User: The target is a family 3 extracellular solute-binding protein from Pseudoalteromonas denitrificans: MKPWARCKLEFSSGKFNALVDGDLDIPNSLNAKHGPISWVILFWVHEKSSYQKYLGYSQFDNKNIGYVRGYAYPKEFLDYRRYYHKVDVTNDLKGLEMLDKGRFDAFLGDLVNNDQLVKEKNLNVRALAPVVEHSYLTLSFSESLPDQHHKFETALNQMYQDGSIDFFYKKYLGITYKKFIKKYVEK

The starting design is a 69-residue minibinder: MTEEELKKKVEEFLKATKEPNVILMIGIMAGAIYRINDEGVKLIVYKDGKKIIELNMEEIEYLLKEKKQ

Structure prediction before any mutation:
Amino acid sequence: MKPWARCKLEFSSGKFNALVDGDLDIPNSLNAKHGPISWVILFWVHEKSSYQKYLGYSQFDNKNIGYVRGYAYPKEFLDYRRYYHKVDVTNDLKGLEMLDKGRFDAFLGDLVNNDQLVKEKNLNVRALAPVVEHSYLTLSFSESLPDQHHKFETALNQMYQDGSIDFFYKKYLGITYKKFIKKYVEK
Amino acid sequence: MTEEELKKKVEEFLKATKEPNVILMIGIMAGAIYRINDEGVKLIVYKDGKKIIELNMEEIEYLLKEKKQ
């Protein structure tokens, strides 16, 4: 289960919707090329910790690690067994609060929504770049709607080329898409 | 719908939404829909099976103008 909303497009013709939902597998559909990155997970650490960069799961061997119950984590993380404790929590805020209080050495969680929670609750934690995993904004179309699929991919390309993706990232996340990629995704 | 009603609807939604990922996704999708320029297209956002907003082309255009300010 991903921590983001499902989007649905409807056309006035009433013939079809395009669906944005990472939890649904829609057979016989046309998938748009990758939109921008819309969801990332990474380790959070206490503000005073000495960690500078995320270097791999083994970086936290023999440490106490928190994660959110029911989130779609990478299989490699779920199967990783060298942590002293790997403890699930019910939601992101609980995990961040426990990290702030020193109950975890690191917490594997969302970047974007959690950055807002950390600021609102004034928690002494920070995101450790680069990300562990990311997902792209993906839009699926019925095979009967190839014109709409093509129009969407064309529009998305135009948004990359004219700076609109950077504009939306800057406005809502406080960082352009180019800088977001350099800071969090590039190693 | 009047310009005042458009402004109120969009602003109330943006203030009520507490998930920046959702707002970002809506902005990007609105930008793409506007470029498609196909009259009668609507953007409907669902979260946990519940519709949280529905925007027509007029409302999408207003949302995009707010972003330039």
């Amino acid at each position: 289960m991903k921590p983001w909303a499902r989007c649905k497009l409807e056309f006035s013709s009433g013939k079809f919707n395009a669906l944005v939902d990472g939890d649904l597998d829609i057979p016989n559909s046309l998938n748009a090329k990758h939109g921008p990155i819309s969801w990332v997970i990474l380790f959070w650490v206490h503000e005073k910790s000495s960690y500078q960069k995320y270097l791999g799961y083994s970086q936290f061997d023999n440490k106490n690690i928190g994660y959110v119950r029911g989130y779609a984590y990478p299989k490699e993380f779920l199967d990783y067994r060298r942590y002293y404790h790997k403890v699930d929590v019910t939601n992101d805020l609980k995990g961040l609060e426990m990290l702030d209080k020193g109950r975890f050495d690191a917490f594997l969680g969302d970047l974007v929504n959690n950055d807002q929670l950390v600021k609102e609750k004034n928690l002494n934690v920070r995101a450790l770049a680069p990300v562990v995993e990311h997902s792209y904004l993906t839009l699926s179309f019925s095979e009967s709607l190839p014109d709409q699929h093509h129009k969407f991919e064309t529009a998305l390309n135009q948004m990359y080329q004219d700076g609109s993706i950077d504009f939306f990232y800057k406005k809502y996340l406080g960082i352009t898409y180019k800088k977001f990629i350099k800071k969090y995704v590039e190693k | 719908m009047t310009e005042e009603e458009l402004k109120k609807k969009v602003e109330e939604f943006l203030k009520a939404t507490k998930e920046p990922n959702v707002i970002l996704m809506i902005g990007i999708m609105a930008g793409a829909i506007y470029r498609i320029n196909d009259e009668g297209v609507k953007l409907i956002v669902y979260k946990d099976g519940k519709k949280i907003i529905e925007l027509n082309m007029e409302e999408i255009e207003y949302l995009l103008k707010e972003k330039k300010q």

How does it sit?

Advisor: All structures here are computed, and each change's effect is inferred from a prediction rather than measured. The binder's second helix lays Leu24, Met25, Ile28, Met29, Ala32 and Ile36 along a hydrophobic surface that includes target Leu9, Leu137, Phe152 and Phe168. Binder Arg35 forms a salt bridge with target Asp162. The binder's first strand pairs with target residues 6 to 10, and its third helix reaches target Phe167 and Lys171.

User: Are asparagine in place of binder Ile28, tryptophan in place of Leu43 and glutamine in place of Tyr46 neutral for binding?

Advisor: No, they are predicted to be very detrimental. The binder shifts, and position 46 loses its backbone hydrogen bond to target Arg6. Asn28 bonds to target Pro36's backbone but gives up target Phe168. An amide probably suits that oily patch poorly, though any of the three could be responsible.

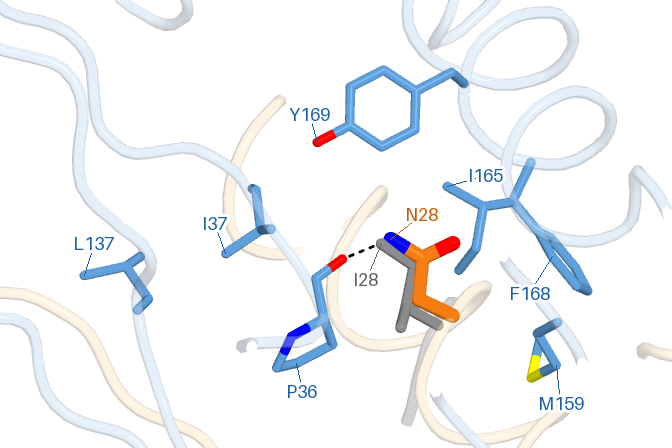
Asparagine in place of Ile28 near target Pro36, Ile165 and Phe168, with old side chains gray, new ones orange and target residues blue. Here and below, any dashes link polar atoms that lie close in one sampled model; the description keeps to bonds found in a majority of the models.

User: Do aspartate in place of Gly40 and leucine in place of Lys67 reduce the binder's hold?

Advisor: No, the predicted hold becomes firmer, and this is now the working design. Lys67 lay against target Phe167; Leu67 meets target Phe168 and Tyr172, and its backbone bonds to target Lys171 and Tyr172. Leucine plausibly suits those rings, while position 40 still only grazes the target.

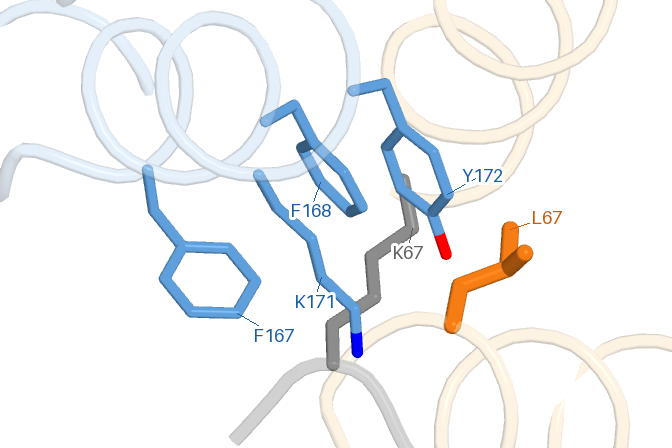
Leucine in place of Lys67 beside target Phe167, Phe168, Lys171 and Tyr172.

User: Would glutamate in place of Met25, tyrosine in place of Met29, valine in place of Ile44 and isoleucine in place of Leu67 compromise the hold?

Advisor: Very likely: the prediction is far worse, with no reliable placement of the binder. Both methionines lay against target Leu137, and Met29 also reached target Leu9, Phe11, Val20 and Phe152. A charge and a rigid ring may fit badly there, but there are no dependable new contacts to check.

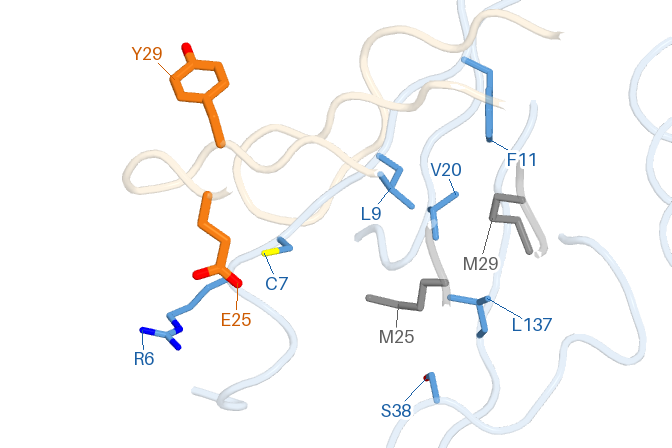
Tyrosine in place of Met29 and glutamate in place of Met25, overlaid near target Leu9, Val20 and Leu137.

User: Is binding worse or better with serine in place of Leu6, proline in place of Val22, methionine in place of Leu24 and phenylalanine in place of Val41?

Advisor: Better, as modelled, and all four join the working design. Met24 keeps leucine's contacts with target Phe168, Tyr169 and Leu173 and adds target Tyr172, perhaps through its flexibility. Position 22 moves from target Cys7 to Trp4, a ring that proline can stack on. Phe41 stays on target Phe11, and Ser6 is off the interface. Binder Asn21 also gains a bond to target Ser38's backbone.

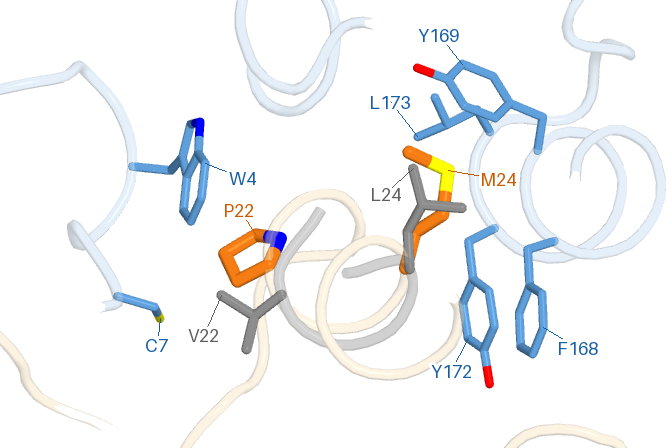
Methionine in place of Leu24 and proline in place of Val22, with target Trp4, Phe168 and Tyr172.

User: Are histidine in place of Asn21 and lysine in place of Ile36 a neutral change?

Advisor: No, the predicted loss is large. His21 leaves target Ser38 and Val112 for Trp4, and Lys36 loses isoleucine's contacts with target Lys151 and Phe152. The ring may be too bulky, and the lysine may be repelled by target Lys151.

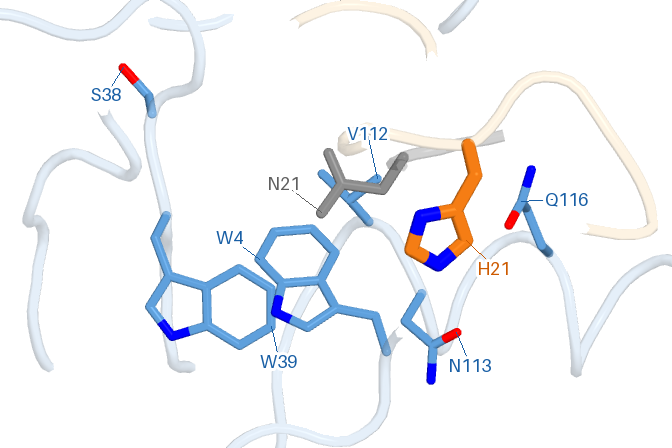
Histidine in place of Asn21 near target Trp4, Ser38 and Val112.

User: Do aspartate in place of Glu19, glutamate in place of Asp40 and tyrosine in place of Gln69 loosen the hold?

Advisor: No, it is predicted to tighten, and the working design takes all three. Gln69 made a backbone bond to target Lys171; Tyr69 rests on target Phe167 and Phe168 and hydrogen-bonds to target Ser164, a natural setting for a ring with a hydroxyl. Glu40 adds backbone pairing with target Ser12, Asp19 stays on target Asn113, and binder Asp38 gains a salt bridge to target Lys151. The credit cannot be divided.

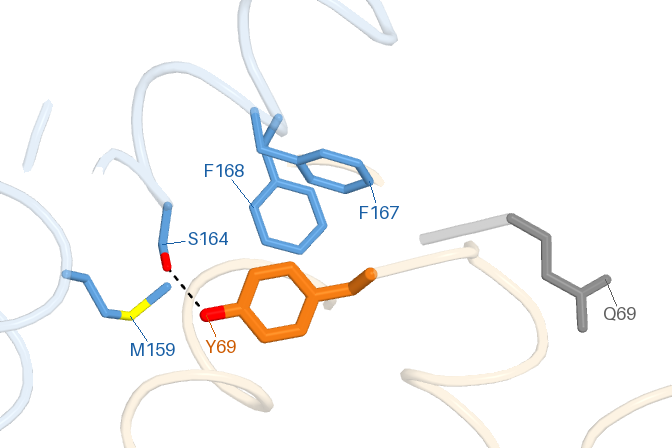
Tyrosine in place of Gln69, overlaid beside target Ser164, Phe167 and Phe168.

User: Would asparagine in place of Ile28, valine in place of Arg35 and valine in place of Ile36 compromise binding?

Advisor: Yes, severely, according to the prediction, which finds no trustworthy arrangement. Ile28 filled a hydrophobic site among target Pro36, Leu137, Ile165 and Phe168. Valine cannot reproduce Arg35's bonds to target Asp162 and Ser164, and has less reach than Ile36 toward target Phe152. Each loss could matter.

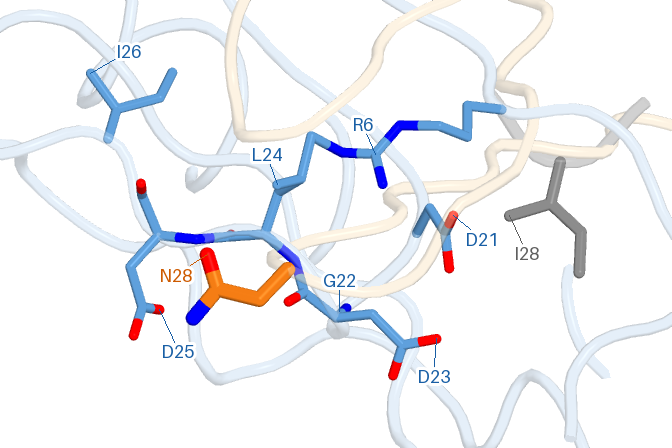
Asparagine in place of Ile28, overlaid with target Arg6 and target residues 21 to 26.

User: Is binding worse or better with asparagine in place of Ala32, glutamate in place of Ile36 and aspartate in place of Tyr46?

Advisor: Far worse in the prediction, again without a dependable binding position. Ala32 and Ile36 both covered target Phe152, where polar groups would probably shed water for little return. Aspartate also lacks the ring that Tyr46 laid along target Arg6 and Lys8.

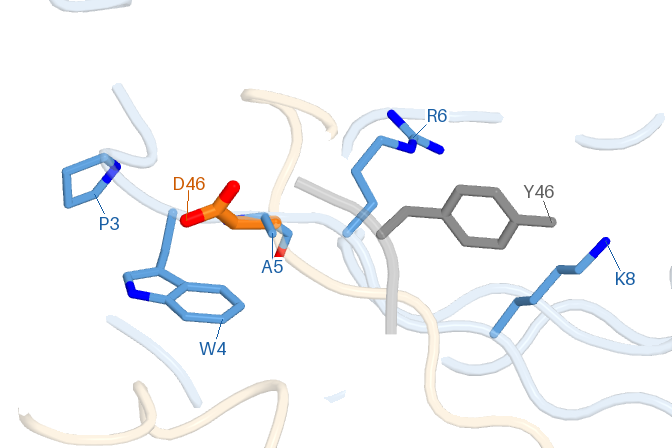
Aspartate in place of Tyr46, overlaid near target Arg6 and Lys8.

User: Are tyrosine in place of Pro20, histidine in place of Glu40, glutamate in place of Lys47 and methionine in place of Lys68 neutral?

Advisor: No, they are predicted to be highly detrimental. Pro20 nestled among target Val112, Asn113, Gln116 and Tyr172, whereas Tyr20 finds no lasting contact, perhaps for lack of room. The binder shifts, His40 loses target Ser12, and Glu47 has no steady partner. Met68 gains target Phe167 and Phe168, apparently too little to compensate.

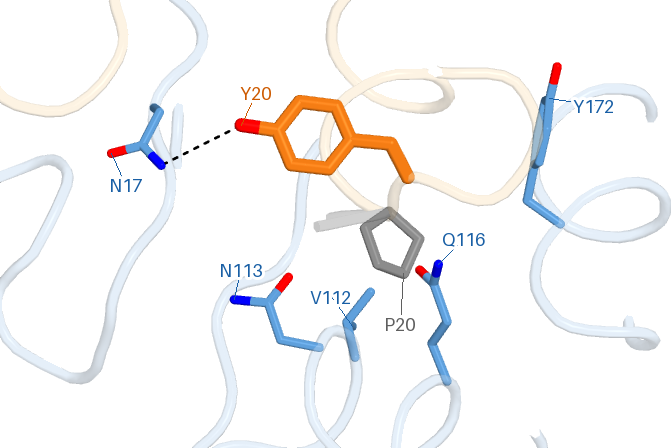
Tyrosine in place of Pro20 near target Val112, Asn113, Gln116 and Tyr172.

User: Do valine in place of Met25 and valine in place of Ile44 reduce the hold?

Advisor: Yes, the modelled hold is reduced. Val25 keeps target Leu137 but trades Ser38 for Pro36. Position 44's backbone bond moves from target Lys8 to Glu10, and binder Met29 and Ile33 each lose a contact. Shorter side chains may let the interface slip.

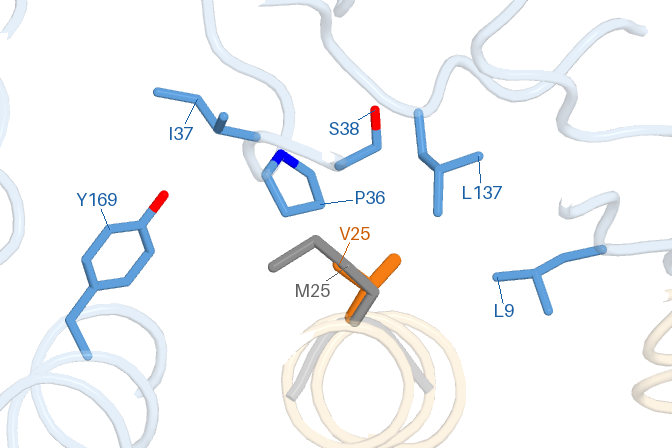
Valine in place of Met25 near target Pro36, Ser38 and Leu137.

User: Would arginine in place of Ile26 and isoleucine in place of Leu43 compromise the hold?

Advisor: Yes, the prediction is worse. Arg26 only brushes target Cys7, which isoleucine packed against. Ile43 gains target Phe11, but binder Ile44 and Tyr46 lose contacts with target Lys8, suggesting a disturbed strand pairing.

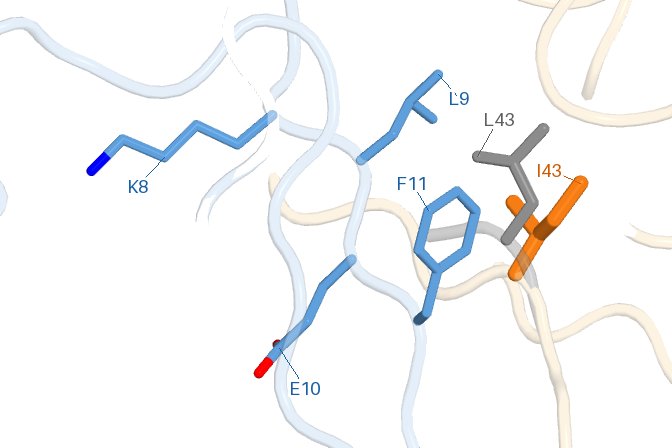
Isoleucine in place of Leu43 beside target Lys8, Leu9 and Phe11.

User: Is binding worse or better with valine in place of each of Met25, Ile28 and Ile33?

Advisor: Worse, as computed. Val25 keeps methionine's partners, but Val28 loses target Leu137 and Val33 loses target Leu9. All three remain hydrophobic, so side-chain length seems to count too.

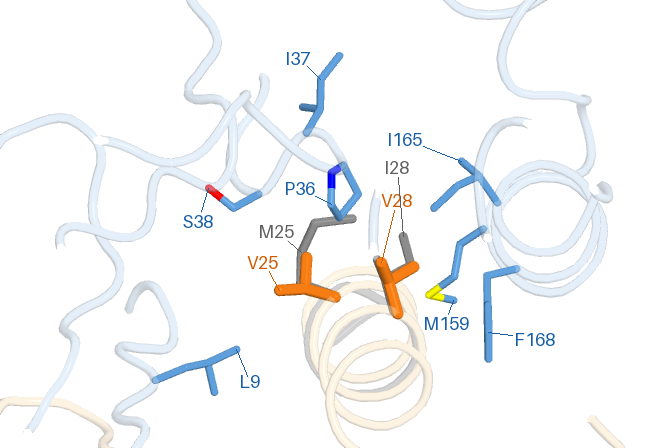
Valine in place of Ile28 and of Met25, near target Pro36, Ser38, Ile165 and Phe168.

User: Are phenylalanine in place of Pro20 and leucine in place of Met24 neutral?

Advisor: No, predicted binding falls sharply. Leu24 touches the same three target rings as methionine, while Phe20 abandons proline's site for target Trp4, and binder Asn21 loses its bond to target Ser38. Together with the Tyr20 result, this casts suspicion on large rings at position 20.

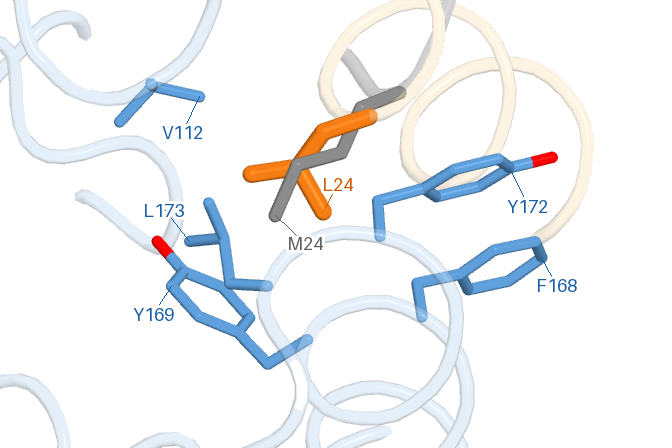
Leucine in place of Met24 beside target Phe168, Tyr169 and Tyr172.

User: Do glycine in place of Asn21 and alanine in place of Ile26 weaken the hold?

Advisor: No, the predicted hold is about the same, and the working design stays as it is. Gly21 keeps the backbone bond to target Asn113 but loses target Ser38 and Val112, and Ala26 merely skims target Cys7. Those side-chain contacts therefore look dispensable.

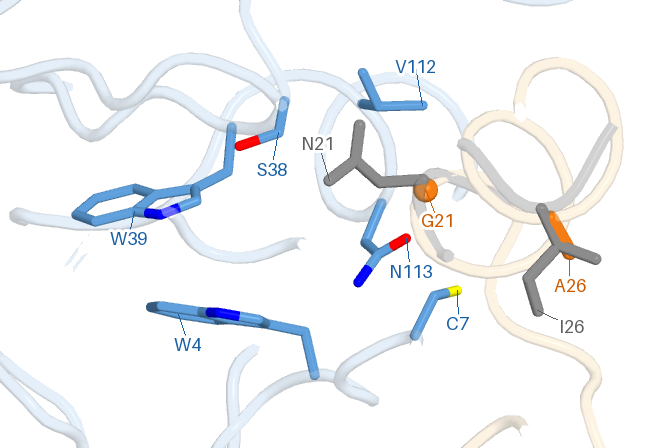
Glycine in place of Asn21 and alanine in place of Ile26, near target Cys7, Ser38 and Asn113.

User: Would asparagine in place of Lys18, phenylalanine in place of Ala32 and glutamate in place of Lys68 compromise binding?

Advisor: Yes, it is expected to weaken. Both lysines were peripheral. Phe32 extends alanine's contact with target Phe152 to Leu139, Ala155, Leu156 and Met159, yet binder Ile28 loses target Ile165 and binder Asp38 loses its salt bridge. The ring may wedge the helix away.

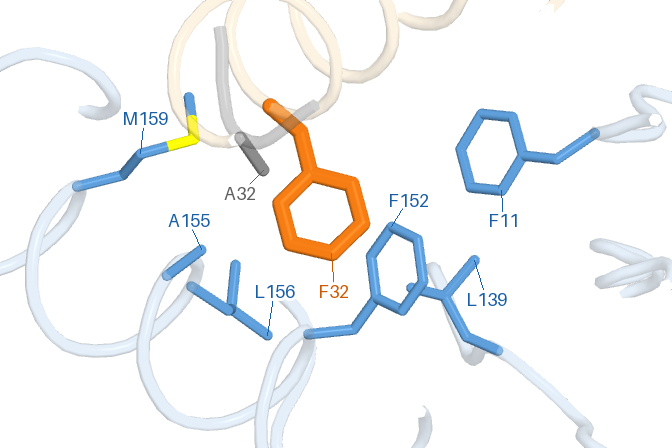
Phenylalanine in place of Ala32 among target Leu139, Phe152, Leu156 and Met159.

User: Is binding worse or better with tyrosine in place of Asn21, asparagine in place of Arg35 and tryptophan in place of Asp38?

Advisor: Much worse, by prediction. Tyr21 adds target Trp4 and Trp39, and Trp38 lies against target Gln148 and Lys151. However, both salt bridges, to target Asp162 and Lys151, disappear, as does position 35's bond to target Ser164. Those losses may outweigh the added packing.

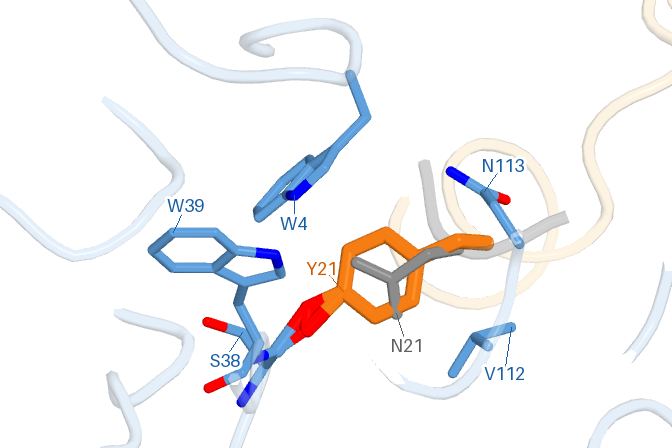
Tyrosine in place of Asn21 near target Trp4, Ser38 and Trp39.

User: Are glutamate in place of Pro22, isoleucine in place of Phe41, arginine in place of Lys47 and glutamate in place of Tyr69 neutral?

Advisor: No, they are predicted to be detrimental. Glu22 leaves target Trp4 for Ala5, Ile41 keeps target Phe11 but loses Leu9 and Gln148, and Glu69 retains none of tyrosine's contacts. Arg47 remains marginal. Losing ring packing at several edges is a plausible cause.

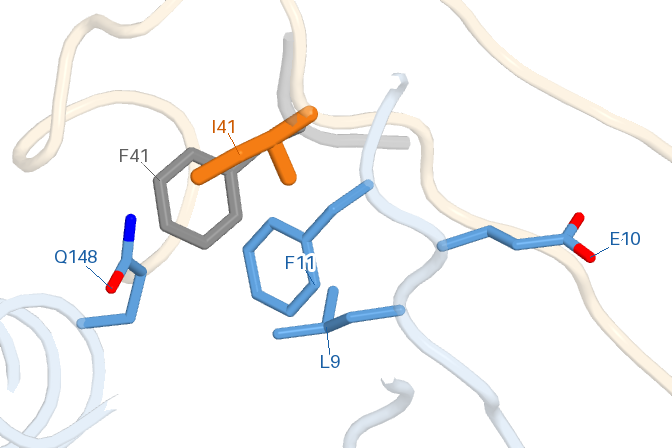
Isoleucine in place of Phe41 near target Leu9, Phe11 and Gln148.

User: Which design is best overall?

Advisor: The working design from the sixth step, predicted to bind far better than the start. It carries the substitutions to Ser6, Asp19, Pro22, Met24, Glu40, Phe41, Leu67 and Tyr69: MTEEESKKKVEEFLKATKDPNPIMMIGIMAGAIYRINDEEFKLIVYKDGKKIIELNMEEIEYLLKELKY

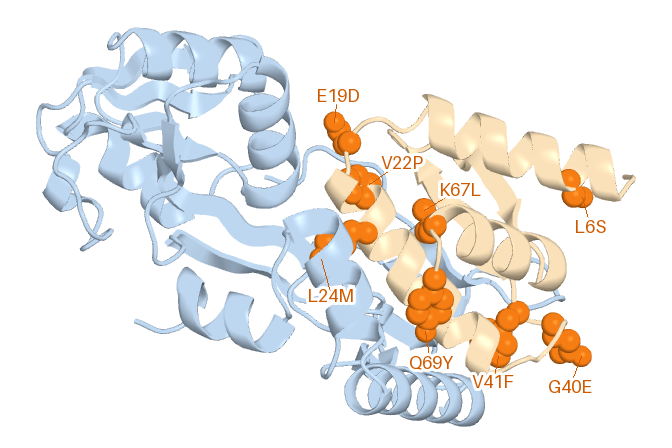
The whole final complex, with the target pale blue, the binder pale orange and side chains that differ from the start as orange spheres.

User: What does this target want from a binder?

Advisor: Since substitutions came in groups, each preference is an inference. The predictions favor a helix with long hydrophobic side chains at binder positions 24, 25, 28, 29, 33 and 36, covering target Leu9, Leu137, Phe152 and Phe168. They favor compact residues at 20, 21 and 32, with Arg35 facing target Asp162 and Asp38 facing target Lys151.

Alongside the helix, they favor a strand paired with target residues 6 to 12, supported by Phe41, Ile44 and Tyr46. At the edges, they favor Pro22 on target Trp4, and Leu67 and Tyr69 near target Phe167 and Phe168.

They disfavor polar or charged residues on the helix's hydrophobic face, trimming that face to valine, large rings at 20, 21 or 32, and giving up the salt bridges.